A phenylalanine on a loop marks this site on PhnG, a subunit of bacterial alpha-D-ribose 1-methylphosphonate 5-triphosphate synthase. An 85-residue minibinder covers that ring with its second helix, pairs its second strand with a target strand, and extends a loop toward an arginine-bearing helix. All structures and outcomes here are computed predictions, plausible but not verified by measurement.

Target sequence: MAKDAVEEDRGSPDRRGWMSLLAKAPASEVTRLWAAVLPALDGEPEFAWLRSPEIGGVMLRGRAGGTGTAFNLGEMTVTRCALRLVSGEVGHAVVQGRARDKARIAALVDALMQGDRADLLRAVLLTPLREGMAARAAGRAARAEQTKVDFFTMVRGED

Starting binder: SEDVLEEFKKKYPDAEKFTFPAIDVDQEDPIEFRVILPDGSKLQLLIVKKNGDLVVYVPQPPSGLSRKEKKEIAKEVLRFLFGNQ

Modelled complex:
């Protein structure tokens, strides 16, 4: 009987990658793709909250010095949670905005990625999320080249 | 979603709107961001994506800011959040 389960490194490059993707991806896409994976999971996995979804803030610090900027510090609204699957894996999420459902889904995905369902989550959810972000970036680059509009353009009558 | 914006407008009816083209910015969900001004006061902003643009709503703080100052804050917030621009 194998007794030496290696604890997953919470800072691993792969895990940081999907956590960052889930934090930033549009809430509508996360929800849609979660619904798409649920049949293969036979519904939402059973879990217990370690930290129930909570609205909070993340303090972000700007680069010190160099400009007469209006601020060097700000706070972004986020939703945090943590949960443990009945199978034992722990999932964490910090997602942008007031998004309790997105945070729950992100934490469930994080937990499942540490178990035997990782290939399923990658194929049905994470890869499509990543591809959708890349497609939107490519579409924006194509429009920018066509219009030749500078980022942060000041336009008269913007109101 | 639209309800985030409507709640914000109800709380800050005097918020000024500034629109910026959002080329190469992949942001779809609203961002609520609070600026800590040099005097220690806080200014709550809302950033939304509309029709390929980023729209920043900037309330009037009790200390008062000109439209030009609010626009400059909005620009600096976008640079802070999205980098190099």
């Amino acid at each position: 009987m194998a007794k030496d389960a290696v604890e997953e490194d919470r800072g691993s490059p792969d895990r940081r990658g999907w956590m960052s993707l889930l934090a930033k991806a549009p809430a509508s896409e996360v929800t849609r793709l979660w619904a798409a994976v649920l049949p293969a999971l036979d519904g939402e996995p059973e879990f217990a909250w370690l930290r129930s979804p909570e609205i909070g803030g993340v303090m972000l610090r700007g680069r010190a010095g160099g400009t007469g900027t209006a601020f060097n510090l700000g706070e972004m609204t986020v939703t945090r949670c943590a949960l443990r699957l009945v199978s034992g894996e722990v999932g964490h999420a910090v997602v942008q905005g007031r998004a309790r459902d997105k945070a729950r889904i992100a934490a469930l995905v994080d937990a499942l990625m540490q178990g035997d369902r990782a290939d399923l989550l990658r194929a049905v959810l994470l890869t499509p999320l990543r591809e959708g972000m890349a497609a939107r970036a490519a579409g924006r680059a194509a429009r920018a080249e066509q219009t030749k509009v500078d980022f942060f353009t000041m336009v008269r009558g913007e109101d | 979603s639209e309800d985030v914006l409507e709640e914000f407008k109800k709380k800050y009816p005097d918020a000024e709107k500034f629109t910026f083209p959002a080329i190469d910015v992949d942001q779809e969900d609203p961002i609520e961001f609070r600026v800590i001004l040099p005097d220690g006061s806080k200014l709550q902003l809302l950033i939304v994506k509309k029709n390929g643009d980023l729209v920043v709503y900037v309330p009037q703080p009790p200390s008062g800011l000109s439209r030009k100052e609010k626009k400059e804050i909005a620009k600096e917030v976008l640079r802070f959040l999205f980098g190099n621009q």

The first step is Phe80→Leu, in the binder's second helix, where the ring rests against target Leu60, Arg61, Gly62 and Phe71. Binding is expected to increase relative to the start, and the substitution is kept. Leucine reaches the same residues, while the binder shifts and brings its Phe33 against target Leu60. A less bulky side chain may let the surfaces settle together.

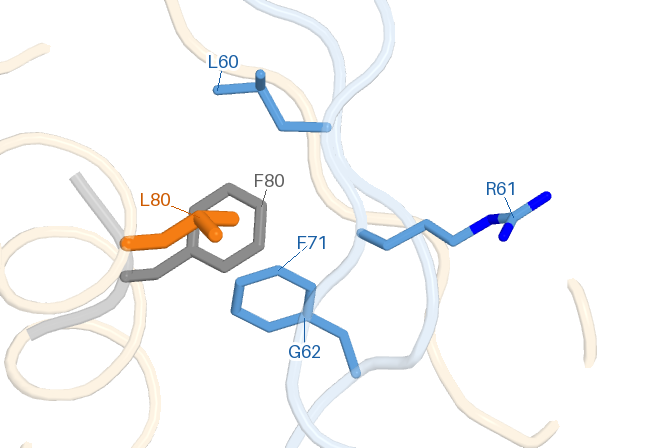
Phe80→Leu beside target Leu60, Arg61, Gly62 and Phe71, with the old side chain gray, the new one orange and target residues blue. Throughout, dashed lines are the polar contacts of just the one model drawn; only those that persist from model to model count as bonds in the text.

Next comes Asp29→Gln/Glu32→Ser. The loop aspartate hydrogen-bonds to the backbone of target Ala27; the strand glutamate pairs backbones with target Thr77 and forms a salt bridge with Arg98. The pair is predicted to destabilize the complex greatly and is dropped. No reliable bound arrangement emerges. Losing either acid could be responsible.

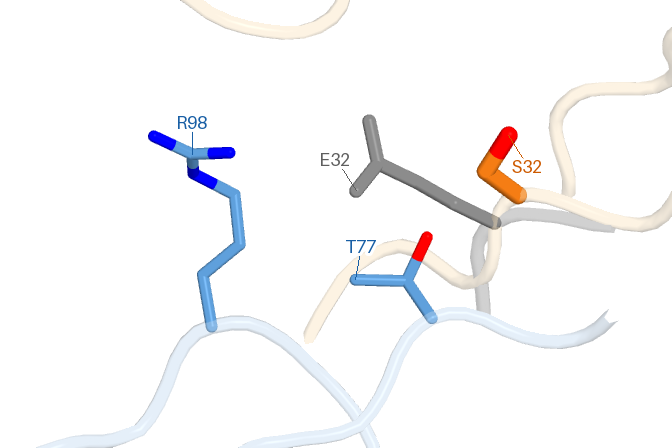
Glu32→Ser beside target Thr77 and Arg98.

In Val25→Leu/Glu76→Met, the loop valine grazes target Arg140, while the helix glutamate touches target Phe71 and hydrogen-bonds to the Arg63 backbone. Swapped into the best design so far, the pair sharply impairs predicted binding and is discarded. Leucine presses against target Arg140, methionine only brushes target Leu73, and binder Phe33 and Val35 leave target Phe71. The binder's shift may explain the loss, though either substitution could cause it.

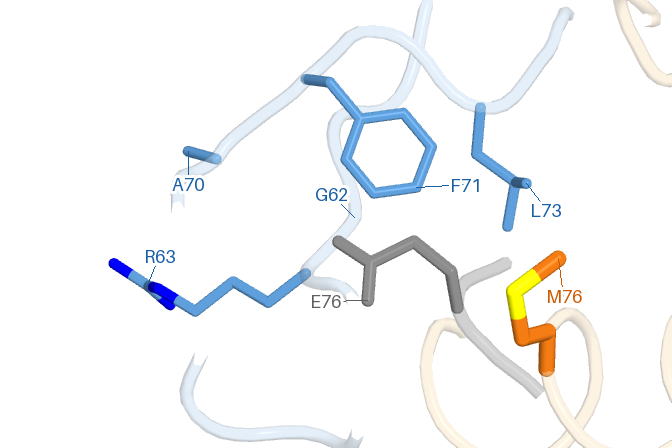
Glu76→Met near target Arg63, Phe71 and Leu73.

Phe8→His/Arg34→Lys changes a first-helix residue with no lasting target contact and a strand residue that meets target Glu75 through both backbone and charge. Predicted affinity is higher, and both substitutions carry forward. Lysine keeps both links, histidine stays off the target, and binder Glu32 loses some packing against target Arg98. These contacts do not explain the gain.

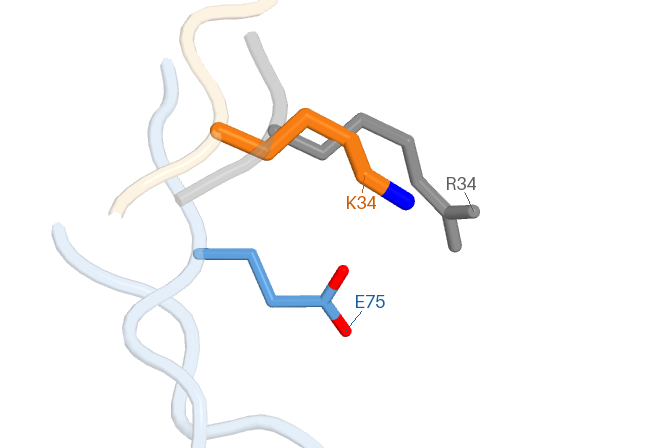
Arg34→Lys opposite target Glu75.

Gln27→Met/Lys49→Val replaces a loop glutamine that hydrogen-bonds to target Gln96 and a third-strand lysine with no consistent partner. Modelled engagement intensifies greatly, and both are kept. Methionine lies against target Lys24, Met76 and Gln96, and valine skims target Arg140. As the binder shifts, its Asp26 trades a salt bridge with target Arg136 for one with Lys24. Broader loop packing may help, as may removing a positive charge near the target's arginines.

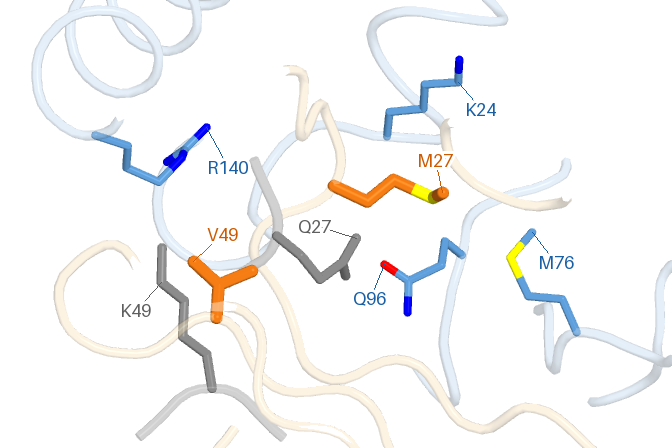
Gln27→Met/Lys49→Val with target Lys24, Met76, Gln96 and Arg140.

In Pro30→Lys/Ile73→Thr, the loop proline makes a backbone hydrogen bond to target Gln96, and the helix isoleucine covers target Ala70 and Phe71. Predicted binding deteriorates severely, so neither is retained. Lysine scarcely reaches Gln96, and threonine keeps only Phe71. A looser loop, a thinner nonpolar cover, or both may be the cause.

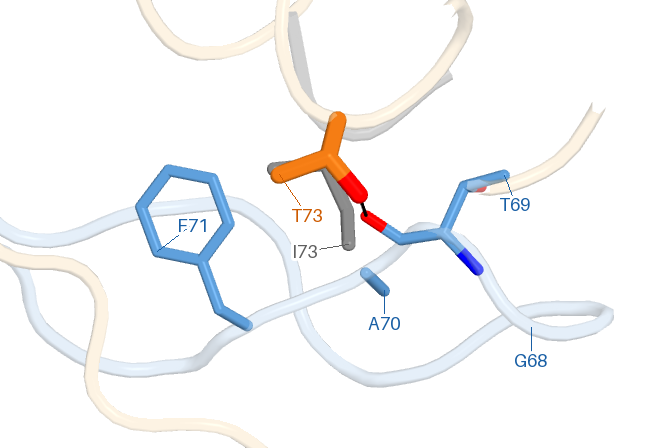
Ile73→Thr beside target Thr69, Ala70 and Phe71.

Asp29→Asn/Phe33→Tyr alters the loop aspartate at target Pro26 and Ala27, and a strand ring lying on target Leu60, Gly74, Glu75 and Met76. Binding is expected to decrease steeply, and the pair is set aside. Asparagine hydrogen-bonds to the target backbone at Lys24 and Ala25, and tyrosine at Gly74, but binder Asp26, Met27 and Pro30 all lose contacts. The new hydrogen bonds apparently cannot repay a disturbed loop.

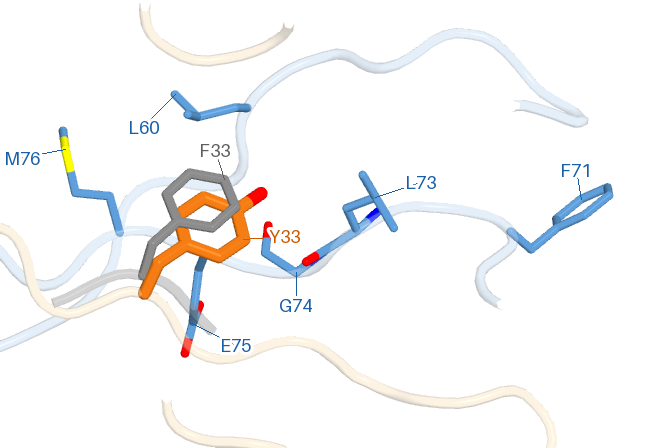
Phe33→Tyr among target Leu60, Gly74, Glu75 and Met76.

Glu76→Met/Leu80→Pro changes two helix residues on target Phe71; the glutamate also reaches target Arg63, and the leucine Leu60 and Arg61. The modelled complex is about as stable as before, and the pair is not adopted. Both new residues meet target Leu73, as do binder Phe33 and Val35, perhaps offsetting lost packing on Phe71. Tolerance of methionine here casts suspicion on Val25→Leu in the earlier pairing, without isolating it.

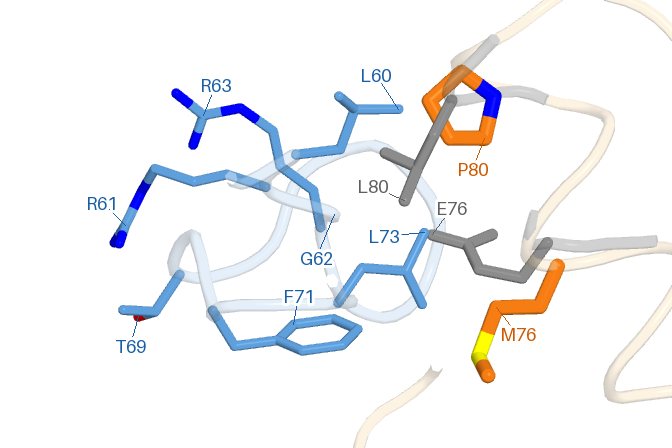
Glu76→Met/Leu80→Pro near target Leu60, Arg63, Phe71 and Leu73.

Ile36→Ser replaces a strand residue that holds target Leu73 by both backbone and side chain. The substitution hardly alters predicted binding, and isoleucine stays. Serine loses the packing but preserves the backbone pairing, which suggests that the side chain contributes little here.

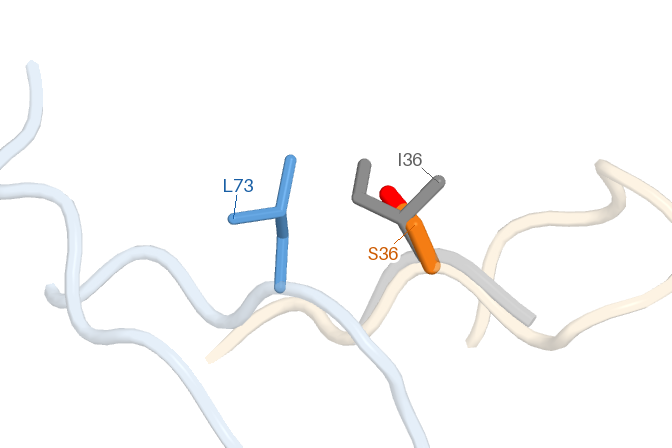
Ile36→Ser opposite target Leu73.

Leu37→Phe/Arg79→His involves a strand leucine with no regular target contact and a helix arginine lying against the like-charged target Arg63. Computed affinity is similar, so the best design so far stands. Phenylalanine grazes target Thr69 and Phe71, while histidine has no lasting partner. Relief of repulsion may balance lost packing, or neither position may matter much.

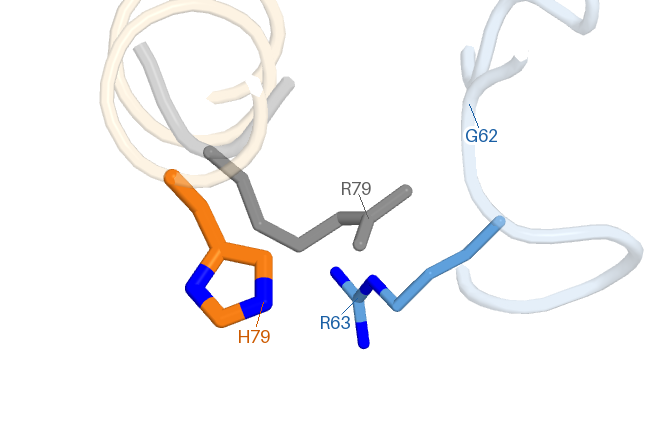
Arg79→His near target Gly62 and Arg63.

In Glu28→Arg/Ile73→Tyr, the loop glutamate touches target Pro26 and forms salt bridges with Arg136 and Arg140; the isoleucine sits on target Ala70 and Phe71. Predicted engagement fades drastically, and the pair is rejected. The binder can no longer be placed with confidence. An arginine facing arginines probably repels, and tyrosine may also crowd the target's loop.

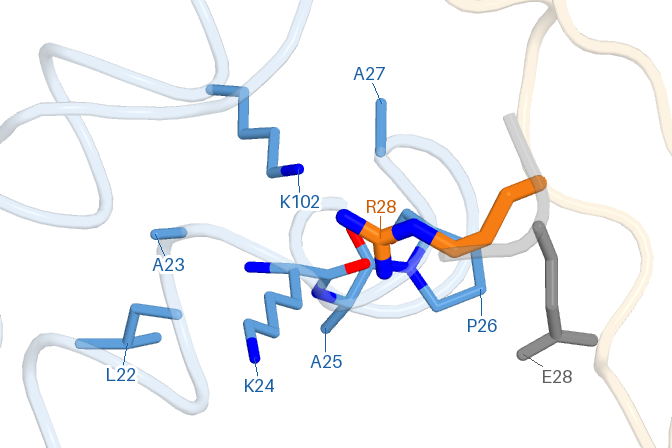
Glu28→Arg, laid onto the earlier design's pose, near target Lys24, Pro26, Ala27 and Lys102.

Glu28→Met/Leu80→Glu replaces that same bridging glutamate and the leucine on target Leu60, Arg61 and Phe71. Relative to the best design so far, modelled binding deteriorates greatly, and neither is kept. Methionine finds no stable partner, and the new glutamate makes only glancing contacts. The binder shifts, separating its Val25 from target Arg140 and its Asp26 from target Lys24. Lost salt bridges are a plausible cause, though a charge beside nonpolar residues may add to the cost.

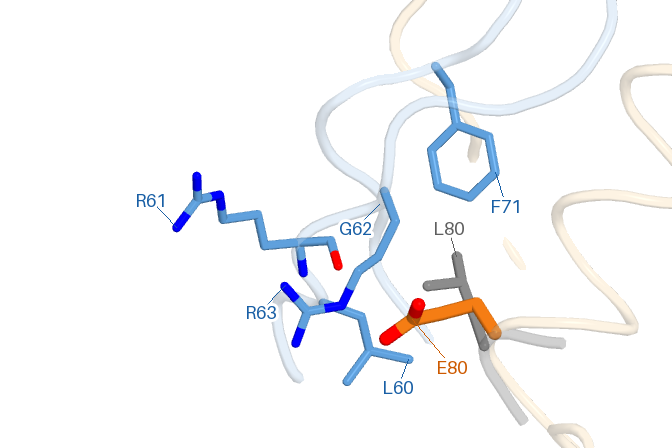
Leu80→Glu near target Leu60, Arg61, Arg63 and Phe71.

Leu80→Gln changes only that helix leucine on target Leu60, Arg61 and Phe71. Binding is expected to stay roughly level, and leucine remains. Glutamine still touches Phe71 and hydrogen-bonds to the Arg61 backbone, so a polar link seems able to replace some packing.

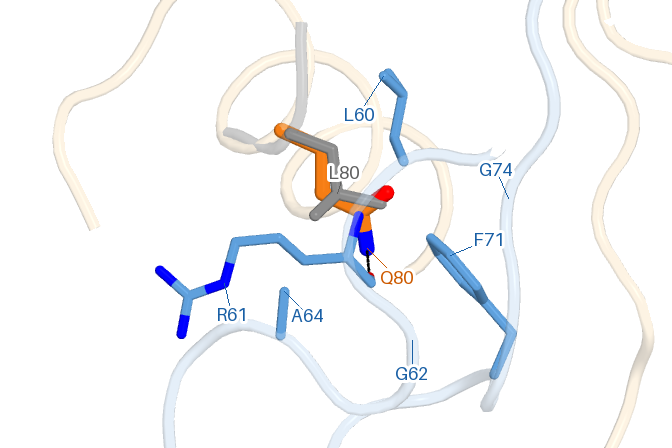
Leu80→Gln beside target Leu60, Arg61, Gly62 and Phe71.

Met27→Leu/Lys34→Ile exchanges the loop methionine on target Lys24, Met76 and Gln96, and the strand lysine paired with target Glu75. The pair is predicted to destabilize the complex strongly and is dropped. Leucine loses methionine's contacts, isoleucine keeps the backbone pairing without the salt bridge, and binder Asp26 swings from target Lys24 to Arg140. Either leucine's shorter reach or the missing charge could account for this.

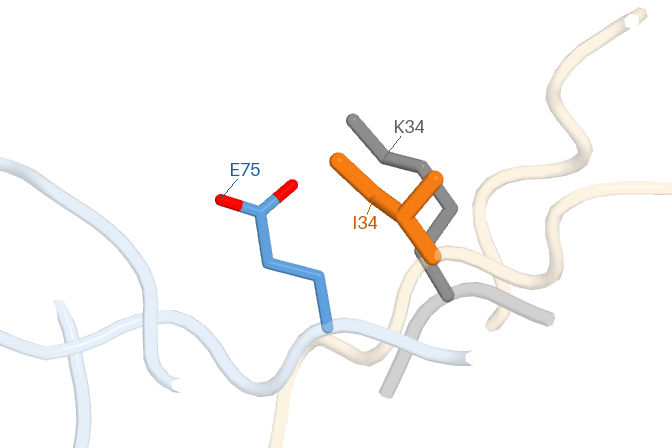
Lys34→Ile opposite target Glu75.

Glu32→Pro replaces the strand glutamate that pairs with target Thr77 and bridges to Arg98. The substitution severely impairs predicted binding and is discarded. No dependable complex is obtained. Proline has neither a backbone amide hydrogen nor a negative charge, so it probably disrupts strand pairing as well as removing the salt bridge.

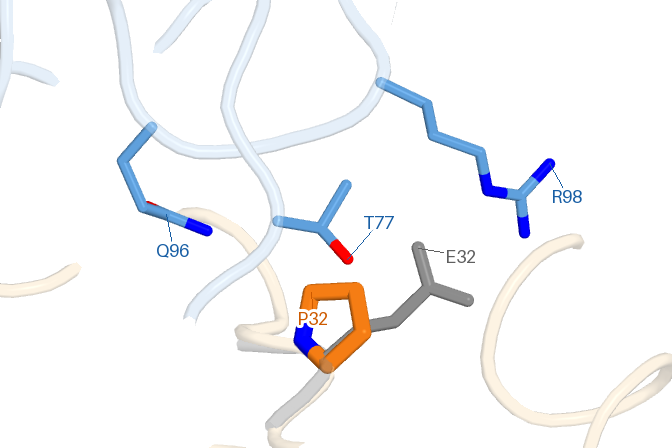
Glu32→Pro, laid onto the earlier design's pose, beside target Thr77, Gln96 and Arg98.

The best design overall carries Phe8→His/Gln27→Met/Arg34→Lys/Lys49→Val/Phe80→Leu. Its interface is modelled with confidence, and it is predicted to bind far better than the start.

Final binder: SEDVLEEHKKKYPDAEKFTFPAIDVDMEDPIEFKVILPDGSKLQLLIVVKNGDLVVYVPQPPSGLSRKEKKEIAKEVLRLLFGNQ

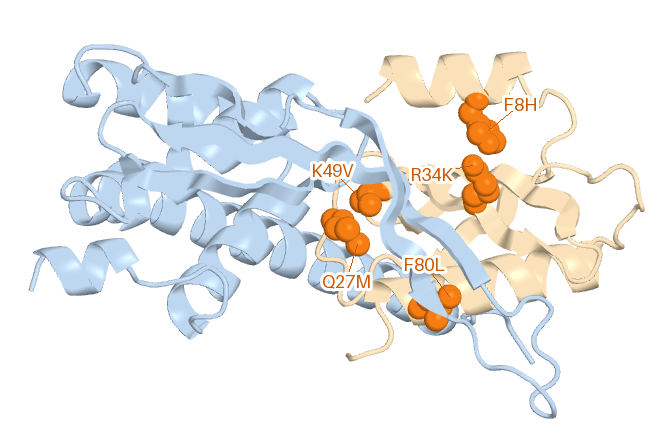
The final complex, with the target pale blue, the binder pale orange and side chains that differ from the start as orange spheres.

Against this target, the predictions favor a binder strand whose positions 32, 34 and 36 pair with the backbones of target Thr77, Glu75 and Leu73. Its preferred side chains are an acid at 32 facing target Arg98, phenylalanine at 33, and a positive charge at 34 facing Glu75; position 36 can be small.

In the binder's loop, they favor acids at 26 and 28 for target Lys24, Arg136 and Arg140, a long, flexible, nonpolar residue at 27, and retention of Val25, Asp29 and Pro30, with an uncharged residue nearby at 49. Around target Phe71, they favor nonpolar side chains at binder 35, 73 and 77, and a moderate-sized neutral one at 80, where leucine and glutamine fare alike.

They argue against proline at binder position 32 and against removing the acids at 28 and 29. Most of these preferences come from contacts or paired substitutions, so those for binder positions 32, 36 and 80, each changed alone, are the best supported.